# Shaping an antibody against a Bradyrhizobium hydrolase

The target is a HAD-IIIA family hydrolase from Bradyrhizobium, and the sequence here may cover just one domain of it.

Target: MKPVVFFDRDGVLNEDHGYLFEPGKLQWIEGAREAVKTVNDAGYLAFVVTNQSGVARGFYAEPDVEVLHRGMSDELAKVGARIDAFEYCPHHPNAVVAQYRVACVCRKPGPGMLRMLLGRMPSMSREAF

The binder is an antibody Fv, made of a heavy (VH) and a light (VL) variable domain.

Starting design: VH: EVQLQESGPSLVKPSQTLSLTCSVTGDSISRGGWSWIRKFPGNKLEYMGYIAYQGDTLYHPSLKSRISITRDTSKNQYYLQLNSVTTEDTATYYCARAPLEYWGQGTSVTVSS VL: DIVLTQSPATLSVTPGDSVSLSCRASQSISKSLHWYQQKSHESPRLLIKYASTLVSGIPSRFSGSGSGTDFTLSINSVETEDFGMYFCQQDYDDILTFGGGTKLEIK

This is the structural model for those sequences.
Amino acid sequence: MKPVVFFDRDGVLNEDHGYLFEPGKLQWIEGAREAVKTVNDAGYLAFVVTNQSGVARGFYAEPDVEVLHRGMSDELAKVGARIDAFEYCPHHPNAVVAQYRVACVCRKPGPGMLRMLLGRMPSMSREAF
Amino acid sequence: EVQLQESGPSLVKPSQTLSLTCSVTGDSISRGGWSWIRKFPGNKLEYMGYIAYQGDTLYHPSLKSRISITRDTSKNQYYLQLNSVTTEDTATYYCARAPLEYWGQGTSVTVSS
Amino acid sequence: DIVLTQSPATLSVTPGDSVSLSCRASQSISKSLHWYQQKSHESPRLLIKYASTLVSGIPSRFSGSGSGTDFTLSINSVETEDFGMYFCQQDYDDILTFGGGTKLEIK
């Protein structure tokens, strides 16, 4: 079974300047890409889990989050690093966008994003030991 | 780059409906949130509300009975309607993308008999 | 509504002076506080977001600090183009609010 590292996004990998969604405004935290590479080289799976309340507030949409995450993967690839999966929570109980107005278990600190990522690892939990 | 431009009447009579248009270029209004803000004489700013990418709206409670924010994604425009205006609605009106980094130039509206 | 109280209402200075503008929130808003400059006949311009993050293209003489309820905008060595109105704005709550403004004027 491969070991896993879970990264937060904002304030861990990229500078937290609030409601980041535009790839051109992405600023990496010093050493963050190298840290992901180190995790990769150590044989760990690297996952990102992030709350994206800007989706719930209607400041940007889920496709914007997905474009940003693809951009982050492309930049990591330039240093030979990878994120094996991204998961984000677009929900908030006070969301302006009605679709996202729920108290969702996927929002940190709830376990939902971790459960989804672990479910996407098809062979890891199948080994009986 | 996102650019916003307000348009509409500069003079409205009391009890009428103020209607303003924000024309957006450089991004699609089917994405993001789109705001209206006004500045009163005396430099007081009021956030009036916004419309989100799926048409959901949030309005300032003091305006909720009189305000409507709508959009036309095919024209890349969004609109303000403020009903039953009084002289207290005299202000410079701005459109802006939420969160408020990109603003229009503003349009001055006077409510007077 | 979250009330933002700015002080002083007016600040008269000579170019070259360094100044601090205050914004106090009626409840904790963490770092969800933003600063705008508005010169005569212009739209507001975002200077600082999230209490301390300088917006790209804004001169480094501007800086912000604070968290919770007390926030400060600092201008190191005021230049003639800096005179005008300064507003704080919060987006911690669903209803966004602005402070009453501080007028920075030439002495």

The site spans target residues D16 to K25, S53 to D64 and H92 to Y100, mostly loop with some helix. Numbering is sequential along each chain rather than following an antibody scheme. Binder residues carry VH or VL, and bare numbers belong to the target.

All structures and changes in binding here come from computation, not experiment. Each variant is made from, and compared with, the best design so far, called the template.

## CDR-L3 and the heavy-chain loops

What happens with VL D93W, in CDR-L3?

Prediction: the swap greatly boosts binding. The aspartate offers a backbone hydrogen bond to R57, whereas tryptophan lies against S53, A56, R57, H92 and N94 and hydrogen-bonds to H92. Its broad ring probably covers a surface that the short, charged side chain leaves unused. This variant becomes the template.

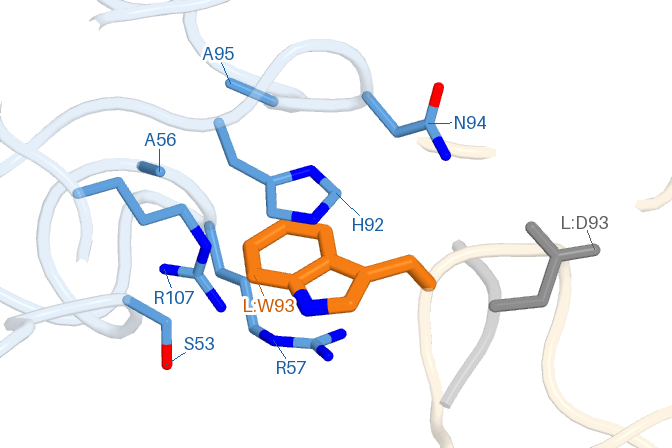
VL D93W beside target R57, H92 and N94, with the old side chain gray, the new one orange and target residues blue. The close-ups each come from a single predicted structure, whose polar contacts are dashed; the description keeps to bonds found in a majority of the models.

How does VH G32V, in CDR-H1, fare?

Prediction: binding stays about level. Valine gives up glycine's backbone hydrogen bond with F59 and nestles against F21 and Y60. VH G33 takes over the bond to F59, while VH R31 loses touch with F21 and Y60, so contacts seem mostly to change hands. The template stays.

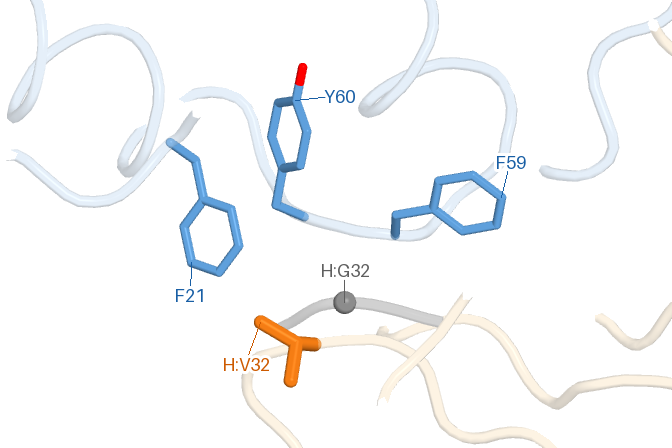
VH G32V with target F21, F59 and Y60.

What about VH D56F + VL W93H, in CDR-H2 and CDR-L3?

Prediction: binding is sharply diminished. In the template, VH D56 rests on V97 and VL W93 covers the patch around H92. The variant cannot be placed reliably on the target, so there are no new contacts to explain the loss or divide it between the swaps. Both are dropped.

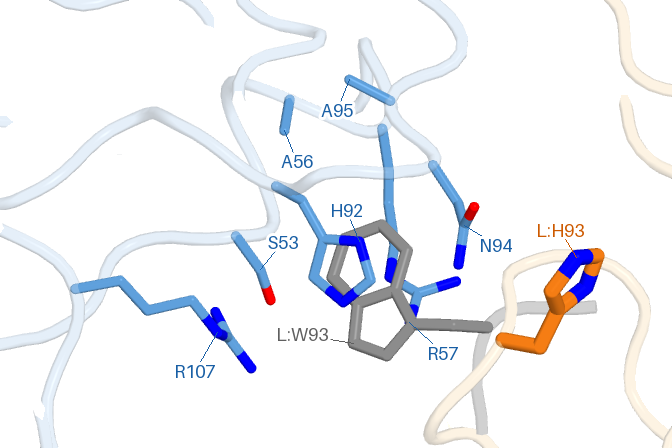
VL W93H with target residues including R57, H92 and N94.

## Around target R57 to D64

What comes of VH G33Y + Y50S + Y53I, across CDR-H1 and CDR-H2?

Prediction: together they greatly diminish binding. The tyrosine at VH 33 reaches R57 and F59, where glycine only grazes F59. But serine at VH 50 loses the old tyrosine's hydrogen bond to the R57 backbone and its packing against F59 and V96. Isoleucine at VH 53 keeps most contacts, though not the one with F59. Losing these rings may cost more than the new one supplies, and the template is unchanged.

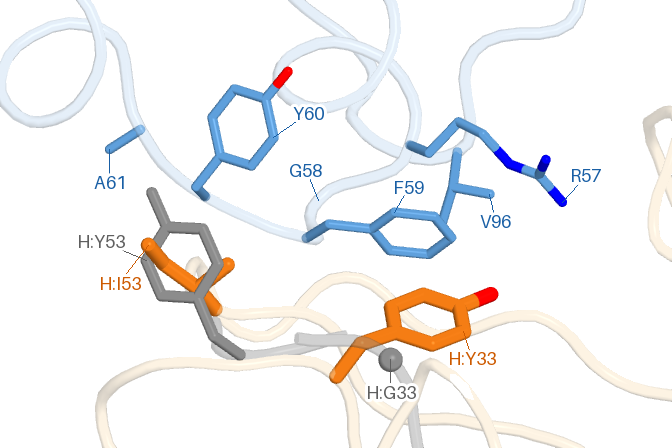
VH Y53I and VH G33Y with target R57 to A61 and V96.

And VH A52L + Y53R, side by side in CDR-H2?

Prediction: binding falls steeply. The template's VH A52 sits against G58, and VH Y53 lies along G58 to A61. The variant has no dependable modelled position. Leucine may crowd G58, or arginine may suit the surface poorly, but no contacts settle the question. Neither swap is kept.

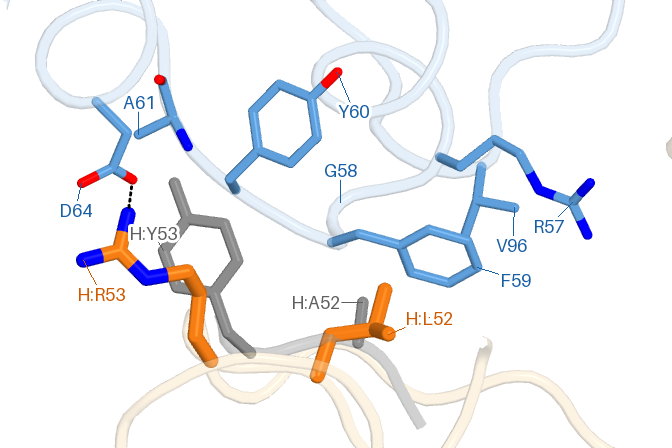
VH Y53R and VH A52L with target residues including G58, Y60 and D64.

Does VL D94T, in CDR-L3, make a difference?

Prediction: binding hardly moves. Neither side chain holds a lasting contact with the target here, which probably explains why removing the charge matters so little. The template keeps its aspartate.

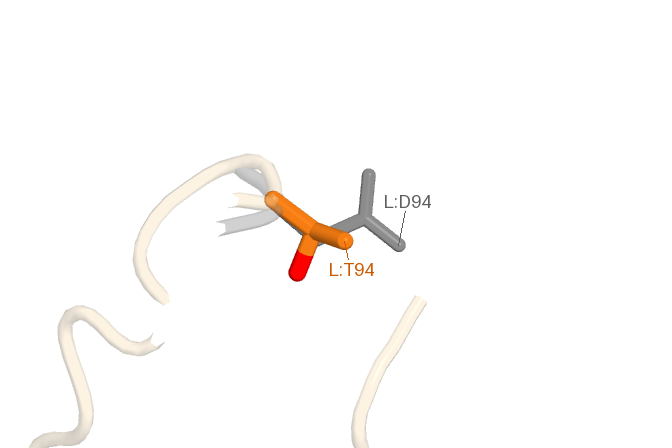
VL D94T, with no target residue near enough to be drawn.

What do VH R31N + Y50M do?

Prediction: the pair diminishes binding. Arginine forms a salt bridge with D64 and leans on F21 and Y60, while the shorter, neutral asparagine makes no stable contact. Methionine merely brushes R57 and G58, losing tyrosine's hydrogen bond and its packing against F59 and V96. Either loss could be responsible, and both swaps are set aside.

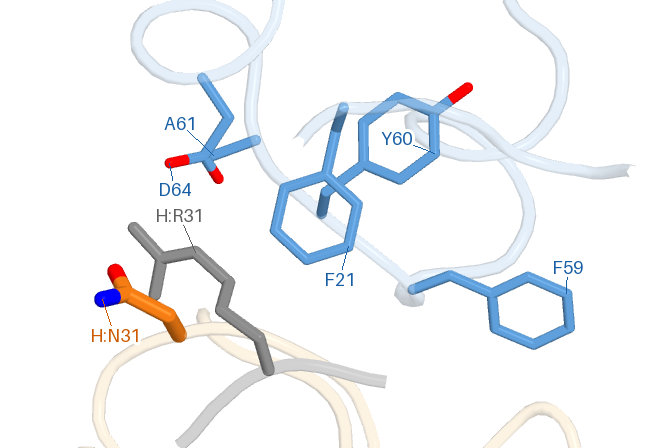
VH R31N with target F21, Y60, D64 and their neighbours.

## CDR-H3 and its neighbours

What follows from VH R97E, a charge reversal in CDR-H3?

Prediction: binding is essentially unchanged. Arginine sits near the like-charged K25, but glutamate forms no persistent contact in its place. Any repulsion relieved appears too small to matter, so the template stays.

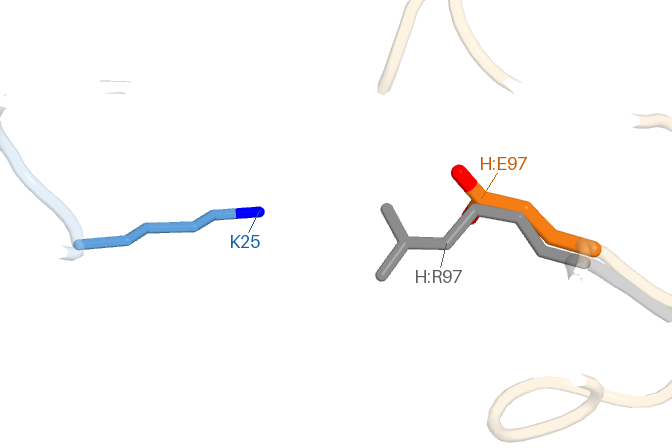
VH R97E with target K25.

How about VH A98N + VL W93D + VL L96D?

Prediction: this combination diminishes binding. Asparagine at VH 98 touches F59 just as alanine does, and aspartate at VL 96 only skims R57, where leucine makes no firm contact. Aspartate at VL 93 gives up all of tryptophan's contacts. That reversal of the earlier swap is the likeliest cause, though it is not isolated here. None is carried forward.

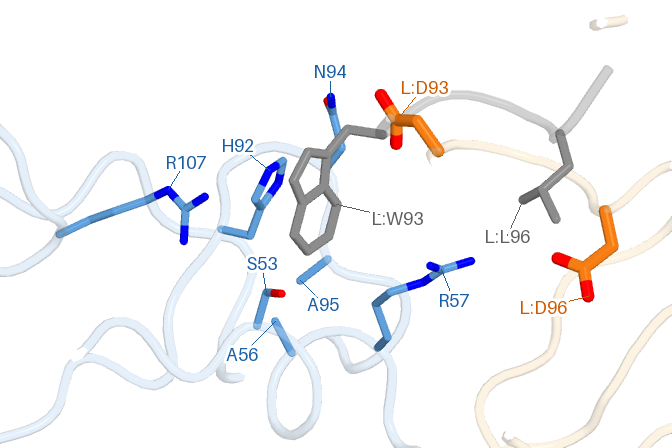
VL W93D and VL L96D with target residues including R57, H92 and N94.

What is the effect of VH G32V + VH A98F + VL K49N?

Prediction: the trio boosts binding. Alanine at VH 98 touches only F59, but phenylalanine meets Y19, F21 and F59, a ring among rings. VH V32 trades a backbone bond with F59 for packing against F21. In the framework, VL N49 keeps lysine's hydrogen bond to the H17 backbone but no longer packs there. Since VH G32V alone makes little difference, the phenylalanine is a plausible contributor, though the credit cannot be assigned. All three enter the template.

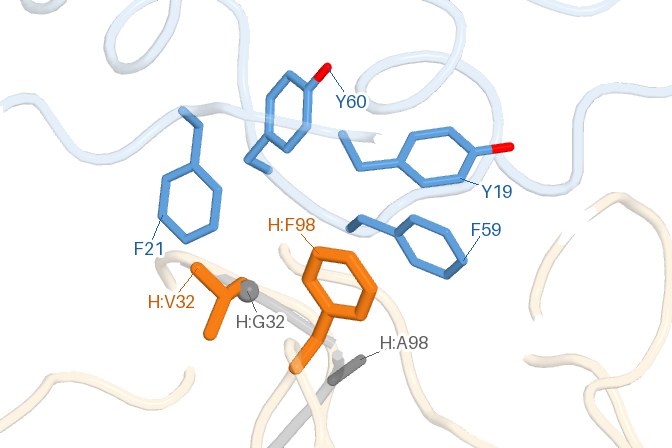
VH A98F and VH G32V with target Y19, F21, F59 and Y60.

## Facing target F59 and H92 to A98

Where do VH G33A + Q54N lead?

Prediction: binding gets a boost. Glycine at VH 33 makes a backbone hydrogen bond with F59, whereas alanine packs against that residue. At VH 54, asparagine touches V97 as glutamine does. A methyl group fitting against the ring may help, but the swaps are only tried together. The template takes both.

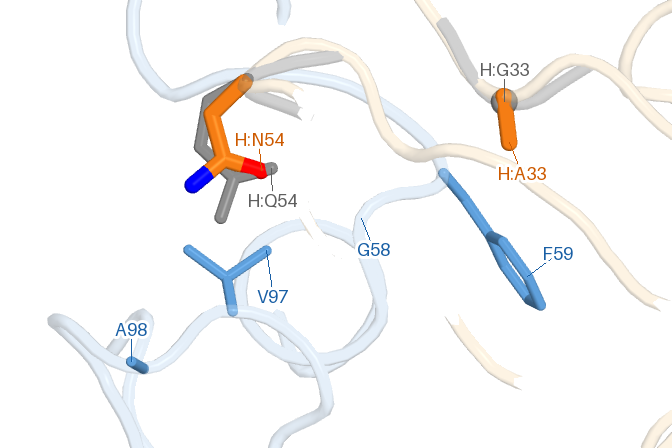
VH G33A and VH Q54N with target G58, F59, V97 and A98.

What happens under VH A33S + VH D56I + VL W93H?

Prediction: binding is heavily diminished. Serine exchanges alanine's packing on F59 for a backbone hydrogen bond. Isoleucine retains V96 but loses aspartate's contact with V97 and its hydrogen bond to the backbone of target A98. Histidine only grazes R57 and H92, where tryptophan packs against both and N94. The interface seems to loosen in several places at once, and the template is retained.

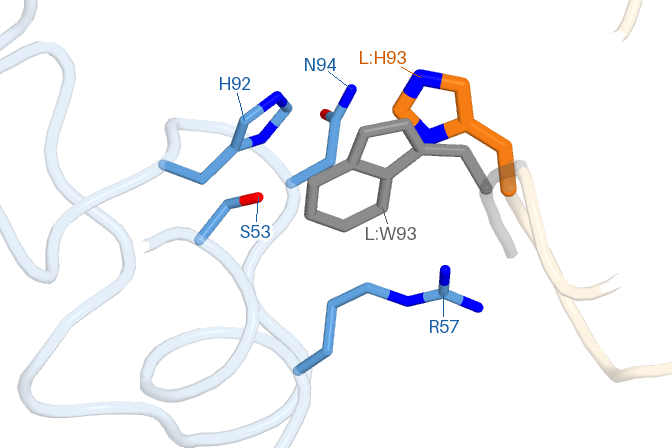
VL W93H with target S53, R57, H92 and N94.

## CDR-H2 and CDR-H3

How do VH Y53F + T57I + P99D play out?

Prediction: there is little net change in binding. Without the hydroxyl, VH F53 loses the hydrogen bond and packing with V55, but it keeps G58, Y60, A61 and V97 and gains a backbone bond with G58. VH 57 scarcely reaches V96 either way. Aspartate at VH 99 gives up proline's contact with F21 and sits near the like-charged E22, perhaps offset by a new salt bridge from VH R97 to E22. The template stays.

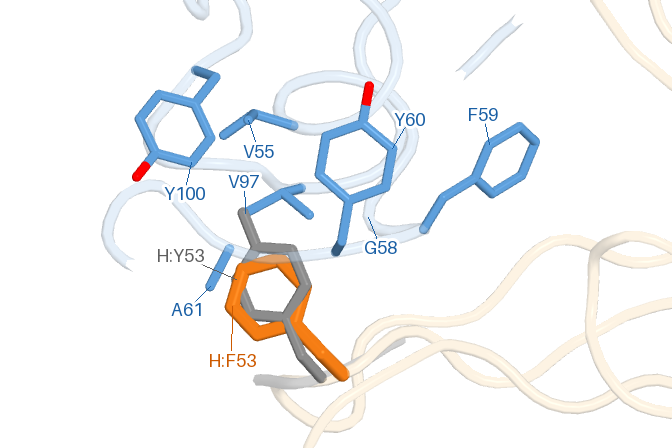
VH Y53F with target residues including V55, G58, Y60 and V97.

What does VH F98N do?

Prediction: the swap diminishes binding. Phenylalanine contacts Y19, F21 and F59, while the smaller, polar asparagine only brushes F59, and neighbouring VH P99 loses F21. As a lone swap, it supports the idea that this aromatic cluster favors a large nonpolar partner. The phenylalanine stays.

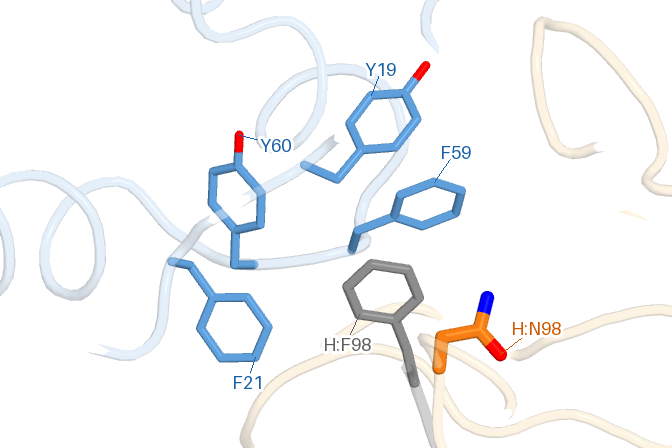
VH F98N with target Y19, F21, F59 and Y60.

## What this target wants

The best design carries VH G32V + G33A + Q54N + A98F and VL K49N + D93W. It is predicted to bind far better than the starting design, with a confidently modelled interface.

Final design: VH: EVQLQESGPSLVKPSQTLSLTCSVTGDSISRVAWSWIRKFPGNKLEYMGYIAYNGDTLYHPSLKSRISITRDTSKNQYYLQLNSVTTEDTATYYCARFPLEYWGQGTSVTVSS VL: DIVLTQSPATLSVTPGDSVSLSCRASQSISKSLHWYQQKSHESPRLLINYASTLVSGIPSRFSGSGSGTDFTLSINSVETEDFGMYFCQQDYWDILTFGGGTKLEIK

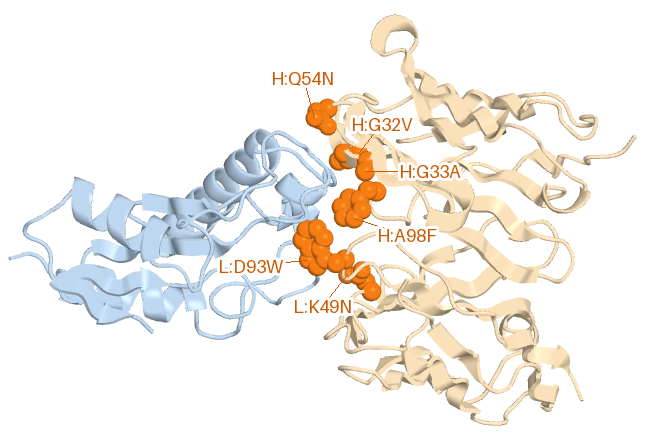
The final complex, with the target pale blue, the binder pale orange and the changed side chains as orange spheres.

The predictions most clearly favor two large aromatic side chains: tryptophan at VL 93, against R57, H92 and N94, and phenylalanine at VH 98, against Y19, F21 and F59. Each is backed by a single swap.

Evidence from combined swaps is less certain. It favors a small alanine at VH 33 against F59, tyrosine at VH 50 bonding to the R57 backbone, and an aromatic ring at VH 53, where phenylalanine appears tolerated. It also supports keeping VH A52 small beside G58, VH R31 paired with D64, and VH D56 beside V96 to A98. The swaps tried at VL 94 and VH 97 matter little.

The predictions argue against smaller polar residues at VL 93 or VH 98. Variants that replace VH Y50, or put a hydrophobic residue at VH 56, also fare poorly, although other swaps always accompany those changes.